User: The target is a HEAT repeat domain-containing protein from Zooshikellaceae.

Target sequence: MPSSIEQKLNNWDGKSTDTISSIYNQYVNSKVFIPTLVTLTKSTQLQKGATWLLKKYCENALKLSDNHIVEIYQNTCSLTSWEAKLHILQCIPYMPIKHVSVKAVEIFLRQCLSERNKFVRAWAYHGFYELATQHPTFQQEVKAFFEMALRDEPASVKARIRNILKQPEAKWLKQ

Starting nanobody, numbered sequentially rather than by an antibody scheme: DVQLQASGGGSVQAGGSLRLSCVASQNVSRFFDMGWYRQVPGSQRERVALIKFAGTKYAGSVEGRFTISRDNAKNSIYLQMNNLKPEDSAVYYCRAWKDDDYWGQGTQVTVSS

The predicted pose of the binder on its target:
């Protein structure tokens, strides 16, 4: 039974939502599910599936431990797939950014702002919003990023930024 | 689509307590932000309390008296309101946000002096 999750992810075509949802449903209650997925975020071949499963876990109300969150953030330097980057960016609102993780998150977000994929960039701006909301020393720089994005980014990225600007916690972006 | 049902309002004497409930048609942990807002006629809705994964925040006028909480098993958030004052009288709305805003229908709170 070691690597059952790993074997199933190896056999996934990288596309079938039914298949990866079935993997989620089969293993989500296993004690080794989260530790295995966190390790697999470091795998170039398996990170797309591993991060998809982590995102699903967050969206289904299940809590990640603080140690796993820190490890996920530390492992972002290993992400090469734009899909894996997107999945982790979409997890950030579920994952408090403790002081120990700030540098890793900052580096990851800056890399994601340079990505060709507009969905990755849209969620990188959302990630910067979360970082600066929790760590105010970033607020001046992130405000400048949002102002530039409203001039220069495609409509879908601007739409996410405008949705963020409507939030009560985003007052500092509008000053 | 997401539907929110707010309840628990009513009339109470100053110094009393009420607990508001908001039940969502979907799992409340899906949302990045959930919260309570209130509105008196002729005014804008004001944020009363916010709960997100990074923590909670309160309006200054209610801090120490009101507590927001989330119960994922019941798909609900709550607002415990203690030491109520006449200026707390309003219609209270719950809100959920991820990509779109979703609002409950509101529940009336009336605090008599």
């Amino acid at each position: 039974m070691p690597s059952s999750i790993e074997q199933k992810l190896n056999n996934w075509d990288g596309k079938s939502t039914d298949t990866i949802s079935s993997i989620y449903n089969q293993y989500v209650n296993s004690k080794v599910f989260i530790p295995t997925l966190v390790t697999l975020t470091k795998s170039t071949q398996l990170q797309k599936g591993a991060t998809w499963l982590l995102k699903k876990y967050c969206e289904n109300a299940l809590k990640l431990s603080d140690n796993h969150i820190v490890e996920i953030y530390q492992n972002t330097c290993s992400l090469t797939s734009w899909e894996a980057k997107l999945h982790i960016l979409q997890c950030i609102p579920y994952m408090p950014i403790k002081h120990v993780s700030v540098k890793a998150v900052e580096i990851f977000l800056r890399q994601c702002l340079s990505e060709r994929n507009k969905f990755v960039r849209a969620w990188a701006y959302h990630g910067f919003y979360e970082l600066a909301t929790q760590h105010p020393t970033f607020q001046q720089e992130v405000k400048a990023f949002f102002e530039m994005a409203l001039r220069d980014e495609p409509a879908s990225v601007k739409a996410r930024i405008r949705n963020i600007l409507k939030q009560p916690e985003a007052k500092w972006l509008k000053q | 689509d997401v539907q929110l049902q707010a309840s628990g309002g009513g009339s109470v004497q100053a110094g009393g307590s009420l607990r508001l409930s908001c039940v969502a048609s979907q799992n409340v942990s899906r949302f990045f932000d959930m919260g309570w807002y209130r509105q008196v006629p002729g005014s804008q809705r004001e944020r009363v309390a916010l709960i997100k994964f990074a923590g909670t925040k309160y309006a200054g006028s209610v801090e120490g008296r009101f507590t927001i909480s989330r119960d994922n098993a019941k798909n609900s958030i709550y607002l415990q309101m203690n030491n109520l004052k006449p200026e707390d009288s309003a219609v209270y709305y719950c809100r959920a946000w991820k990509d779109d805003d979703y609002w409950g229908q509101g529940t009336q709170v009336t605090v008599s002096s």

Advisor: All structures and binding effects here are computer predictions, not measurements.

User: Round one is F53P, in CDR2, where the binder's Phe53 rests against the target's Tyr94. What happens?

Advisor: The modelled interaction gets much weaker, with no reliable bound arrangement. Proline removes the aromatic ring and restricts the backbone, and either could be costly in this sequence. The starting nanobody remains the working design.

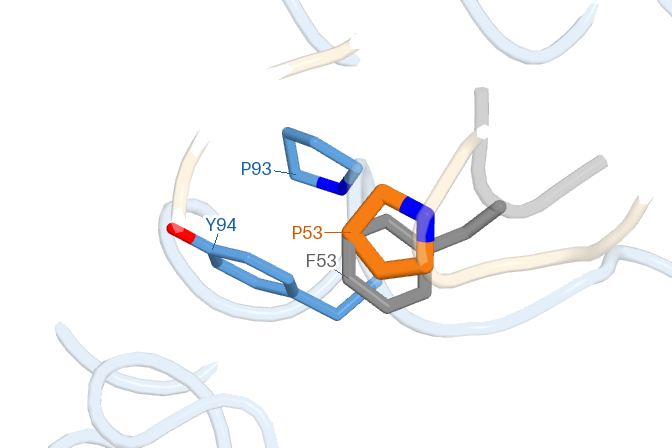
F53P beside Pro93 and Tyr94, with the old side chain gray, the new one orange and target residues blue. The close-ups each come from a single predicted structure, whose polar contacts are dashed; the text counts only contacts that most of the models share.

User: What about S29G/D101G? Ser29 in CDR1 lies against target Ala61 and hydrogen-bonds to its backbone, while Asp101 in CDR3 grazes target Gln167.

Advisor: The pair ranks far worse and cannot be placed with confidence. Two glycines might loosen the loops, but their effects cannot be separated here.

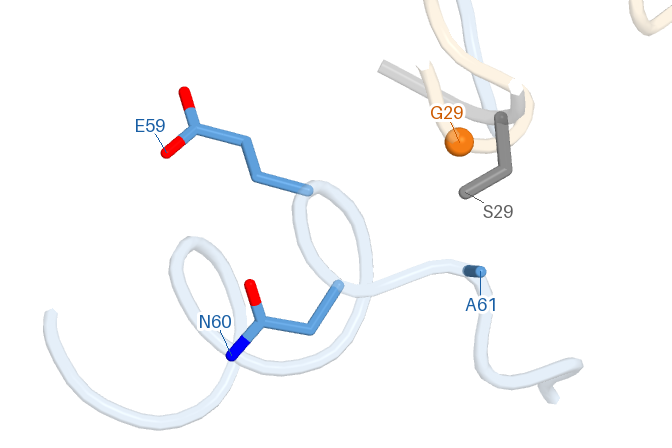
S29G near target Glu59, Asn60 and Ala61, overlaid on the earlier pose.

User: Next is W97N/D99S, in CDR3. Trp97 contacts target His126, Asn163 and Gln167, hydrogen-bonding to Asn163. Asp99 forms a salt bridge with target Arg160 and a backbone hydrogen bond to Asn163.

Advisor: Computed binding goes down sharply, leaving no dependable pose. Losing a broad ring and a charge pair together is a plausible cause.

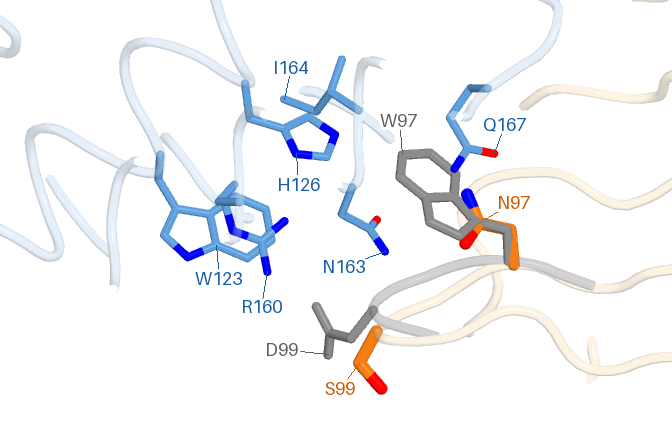
W97N/D99S on the earlier pose, near target His126, Arg160, Asn163 and Gln167.

User: And F32G/R95W/D99V/D101R? Phe32 in CDR1 sits against target Pro93, Tyr94, Trp123 and His126. Arg95 in CDR3 hydrogen-bonds to target Gln167, which Asp101 brushes, and Asp99 pairs with target Arg160.

Advisor: This set is predicted to be very harmful, and its placement is uncertain. Stripping away the Phe32 ring and the Asp99 charge may contribute, though no substitution is isolated.

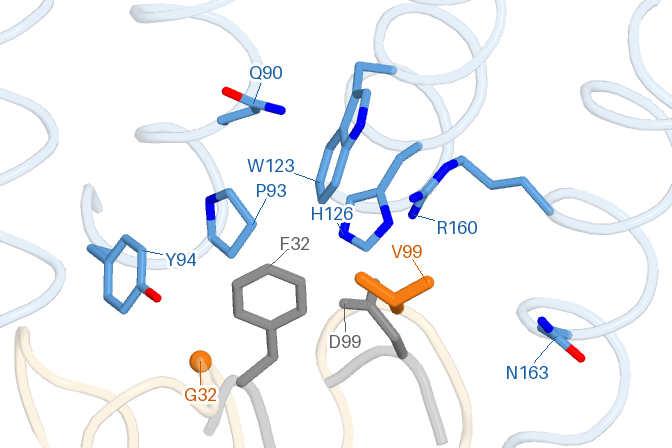
F32G and D99V with target Pro93, Tyr94, Trp123, His126 and Arg160.

User: How does S29G/D33E fare? Ser29 has its hydrogen bond to target Ala61, and Asp33, also in CDR1, just reaches target Gln167.

Advisor: It ranks better and becomes the working design. Gly29 lightly touches target Cys58, Ala61 and Tyr94, while Glu33 skims target Pro168 and Glu169. Such faint contacts do not explain the gain. S29G also appears in round two, so its companion substitution matters.

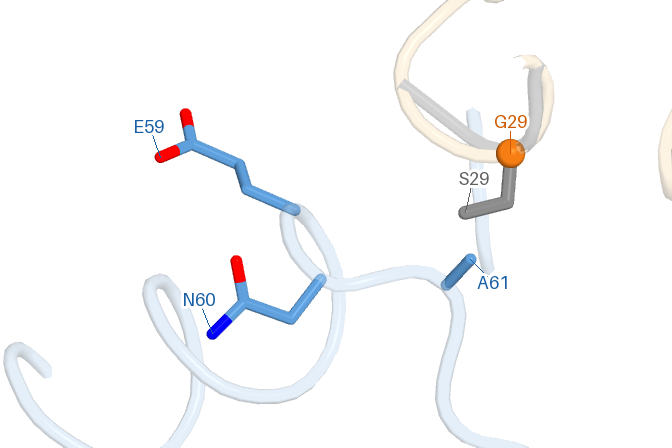
S29G beside target Glu59, Asn60 and Ala61.

User: Round six is R30F/L50V/R95Y/D101K. The backbone of Arg30 in CDR1 hydrogen-bonds to target Tyr94, and Leu50 in CDR2 leans on target Glu169. Arg95 bonds to target Gln167, with Asp101 at its edge.

Advisor: The modelled interaction gets weaker. Phe30 keeps the backbone bond and meets target Glu59, but Val50 hardly reaches Glu169 and Tyr95 has no stable contact. Lys101 only grazes target Lys166, Gln167 and Pro168. Binder Lys52 gains a salt bridge to Glu169, while binder Glu33 brings a like charge close to it. Repulsion and lost contacts may outweigh the gains.

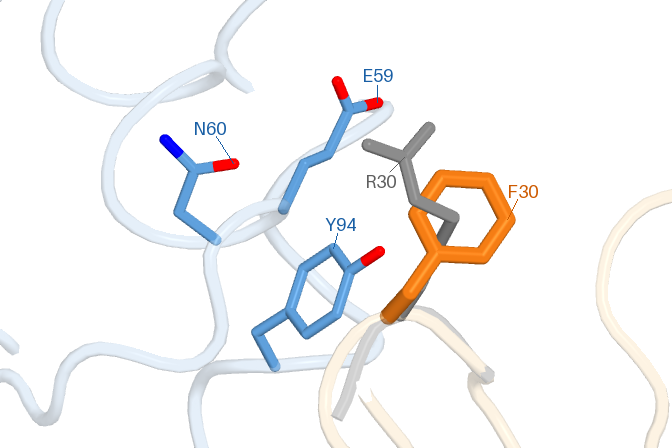
R30F with target Glu59, Asn60 and Tyr94.

User: What does G29L do, given Gly29's light contact with target Cys58, Ala61 and Tyr94?

Advisor: It ranks far worse, and no convincing complex emerges. This loop position may have little room for a bulky side chain.

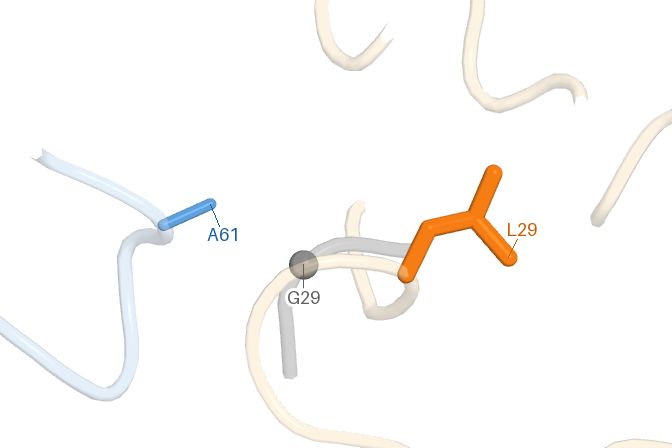
G29L near target Ala61, superimposed on the earlier pose.

User: And E33N? Glu33 only skims target Pro168 and Glu169.

Advisor: Computed binding drops steeply, with no trustworthy pose. The contacts do not explain this, since removing a negative charge near Glu169 would seem harmless.

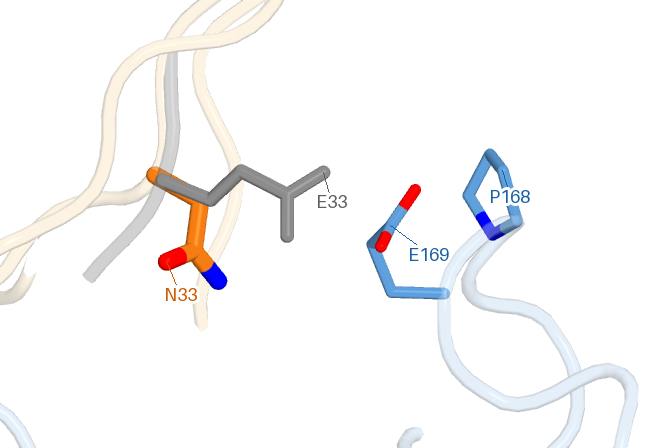
E33N on the earlier pose, beside target Pro168 and Glu169.

User: Round nine is K52R. Lys52 in CDR2 forms a salt bridge with target Glu130.

Advisor: The modelled interaction gets stronger, and K52R joins S29G/D33E in the working design. Arg52 keeps the bridge, and binder Trp97 gains contact with target Tyr129. Arginine's longer reach and broad charged group may suit the carboxylate better.

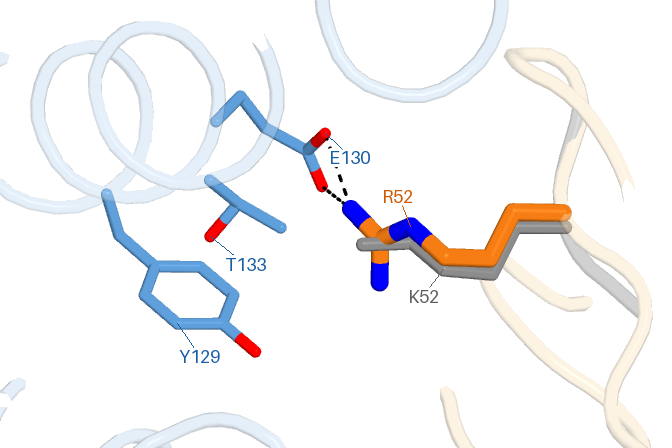
K52R with target Tyr129, Glu130 and Thr133.

User: What about V28I/E33D? Val28 in CDR1 has no consistent target contact, and Glu33 brushes target Glu169.

Advisor: The pair is predicted to be very harmful, and the binder's position becomes uncertain. Direct contacts offer little explanation; a change in CDR1 shape is possible.

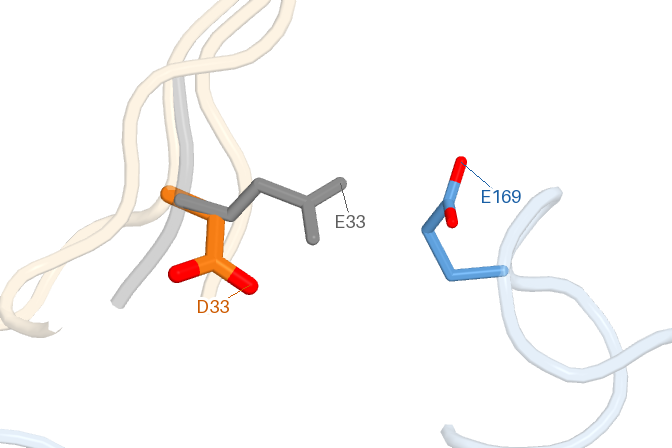
E33D near target Glu169, laid over the earlier pose.

User: Then E33D/F53P? Glu33 grazes target Glu169, and Phe53 now lies against target Tyr94 and Pro96.

Advisor: This ranks worse. Asp33 makes no lasting contact, Pro53 keeps Tyr94 but not Pro96, and binder Trp97 loses target Tyr129. Reduced packing may account for the decline.

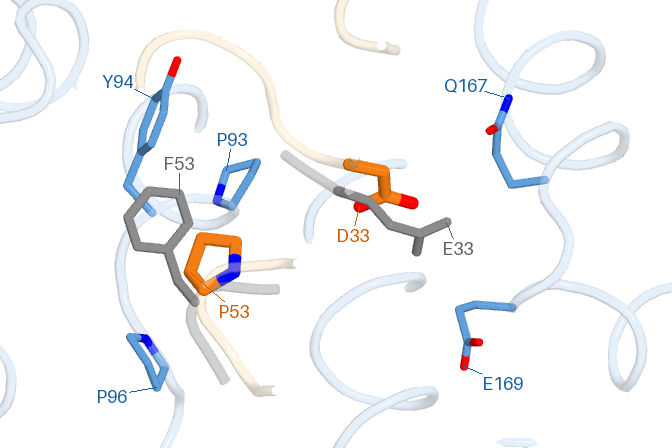
E33D/F53P with target Tyr94, Pro96, Gln167 and Glu169.

User: How about E33D/D101G? The old residues lightly touch target Glu169 and Gln167, respectively.

Advisor: Computed binding goes far down, without a reliable pose. Those marginal contacts do not account for so large a loss.

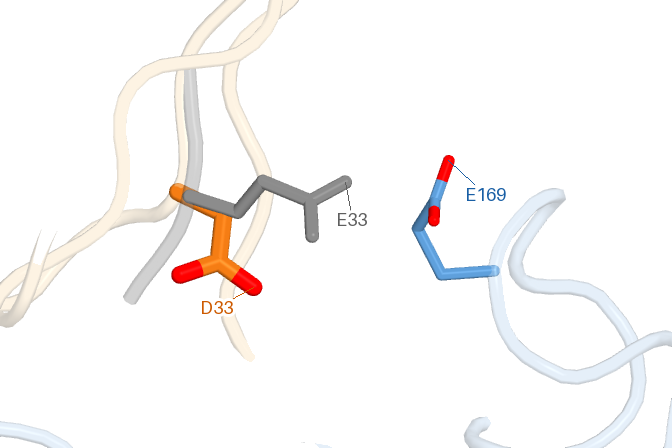
E33D beside target Glu169, placed on the earlier pose.

User: Next comes G29V/F32W/F53K/D100Y. Gly29 skims target Cys58, Ala61 and Tyr94. Phe32 meets target Pro93, Tyr94, Trp123 and His126, Phe53 covers Tyr94 and Pro96, and Asp100 in CDR3 grazes target Asn163.

Advisor: The variant ranks far worse, with no settled placement. Added bulk, or a charge against a largely nonpolar patch, could be responsible.

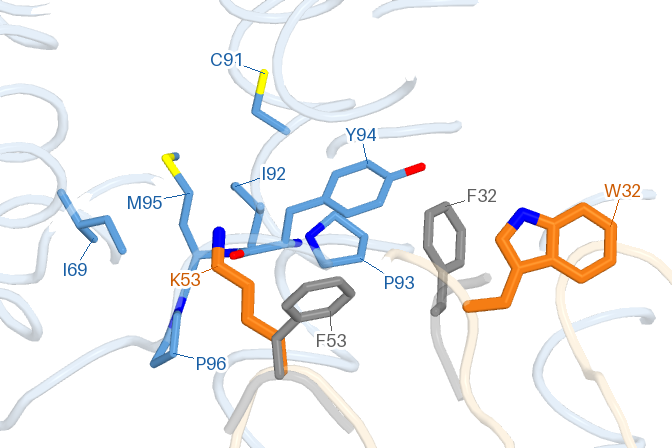
F32W and F53K overlaid on the earlier pose, near target Pro93, Tyr94 and Pro96.

User: And R52V/F53M/A54N/R95V? Arg52 pairs with target Glu130, Phe53 contacts target Tyr94 and Pro96, Ala54 in CDR2 touches target Gln134, and Arg95 hydrogen-bonds to target Gln167.

Advisor: The modelled interaction gets much weaker, and no pose is dependable. Losing the Glu130 salt bridge is one candidate among several.

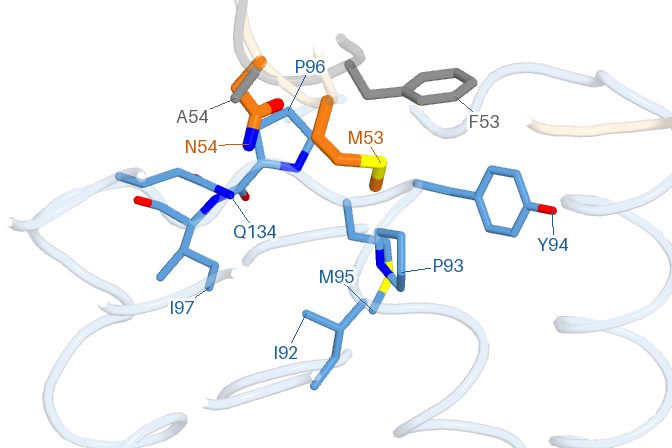
F53M and A54N on the earlier pose, with target Tyr94, Pro96 and Gln134.

User: What of R52W/R95G, at those same arginines facing target Glu130 and Gln167?

Advisor: It is predicted to be very harmful, again without a credible complex. Tryptophan cannot replace the charge pair, although the glycine may also contribute.

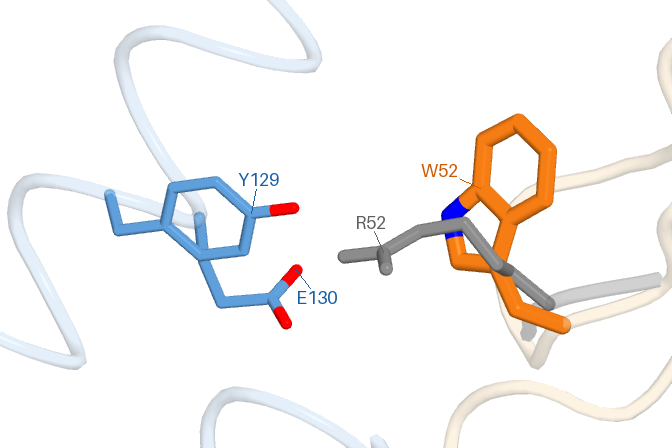
R52W near target Tyr129 and Glu130, superimposed on the earlier pose.

User: Round sixteen is F32P/E33D/F53P/D101G. Phe32 contacts target Pro93, Tyr94, Trp123 and His126, and Phe53 contacts target Tyr94 and Pro96. Glu33 and Asp101 brush target Glu169 and Gln167, respectively.

Advisor: Computed binding goes up, making this the working design. Pro32 rests on Pro93 and Tyr94, and Pro53 on Tyr94 and Pro96. Asp33 meets target Pro168, though it lies near the like-charged target Glu130, and Gly101 has no stable contact.

Elsewhere, binder Arg30 gains contact with target Glu59, binder Leu50 reaches Pro168, and framework Arg47 hydrogen-bonds to the Pro168 backbone. Binder Arg95 loses its Gln167 bond, and Trp97 leaves target His126 and Tyr129.

E33D, F53P and D101G all appear in losing variants, so the combination probably lets the binder settle differently. F32P is never tried alone and cannot take sole credit.

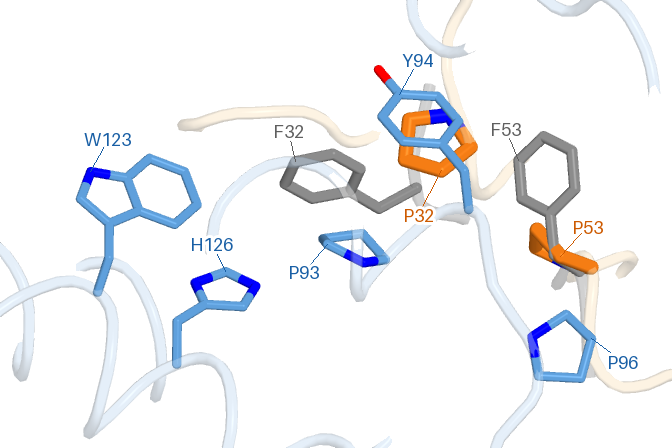
F32P and F53P with target Pro93, Tyr94, Pro96, Trp123 and His126.

User: Which design is best overall?

Advisor: The round sixteen design, which ranks far better than the start and has a confidently predicted interface. It carries S29G/F32P/K52R/F53P/D101G, with position 33 back to aspartate.

Final sequence: DVQLQASGGGSVQAGGSLRLSCVASQNVGRFPDMGWYRQVPGSQRERVALIRPAGTKYAGSVEGRFTISRDNAKNSIYLQMNNLKPEDSAVYYCRAWKDDGYWGQGTQVTVSS

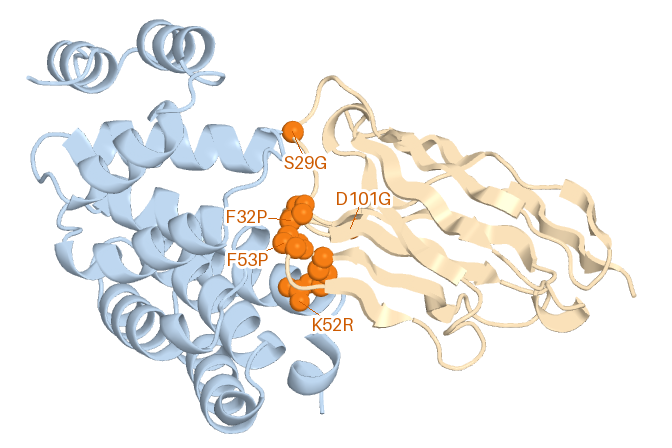
The final complex, with the target pale blue, the binder pale orange and side chains that differ from the start as orange spheres.

User: What does this target want from a binder?

Advisor: The predictions favor complementary charges: binder Arg52 against target Glu130, Arg47 and Lys57 against target Glu169, Asp99 against target Arg160, and Asp100 against target Lys166. Arginine over lysine at 52 is the only gain traced to a single substitution.

They also favor covering the target's Pro93, Tyr94 and Pro96 with nonpolar rings at binder positions 32 and 53, where prolines come out ahead only together and alongside Asp33 and Gly101. The backbone of binder Arg30 bonds to target Glu59 and Tyr94, and framework Asn72 to target Ala61. Hydrophobic Trp97 and Leu50 meet target Pro168, while small Ala54 fits against target Gln134.

The predictions argue against bulk at binder position 29 and asparagine at 33. Less certainly, since the changes come in groups, they disfavor removing the charges at 52 and 99 or the ring at 97. Loop substitutions are best judged in combination, because one that lowers computed binding alone can belong to the best-ranked design.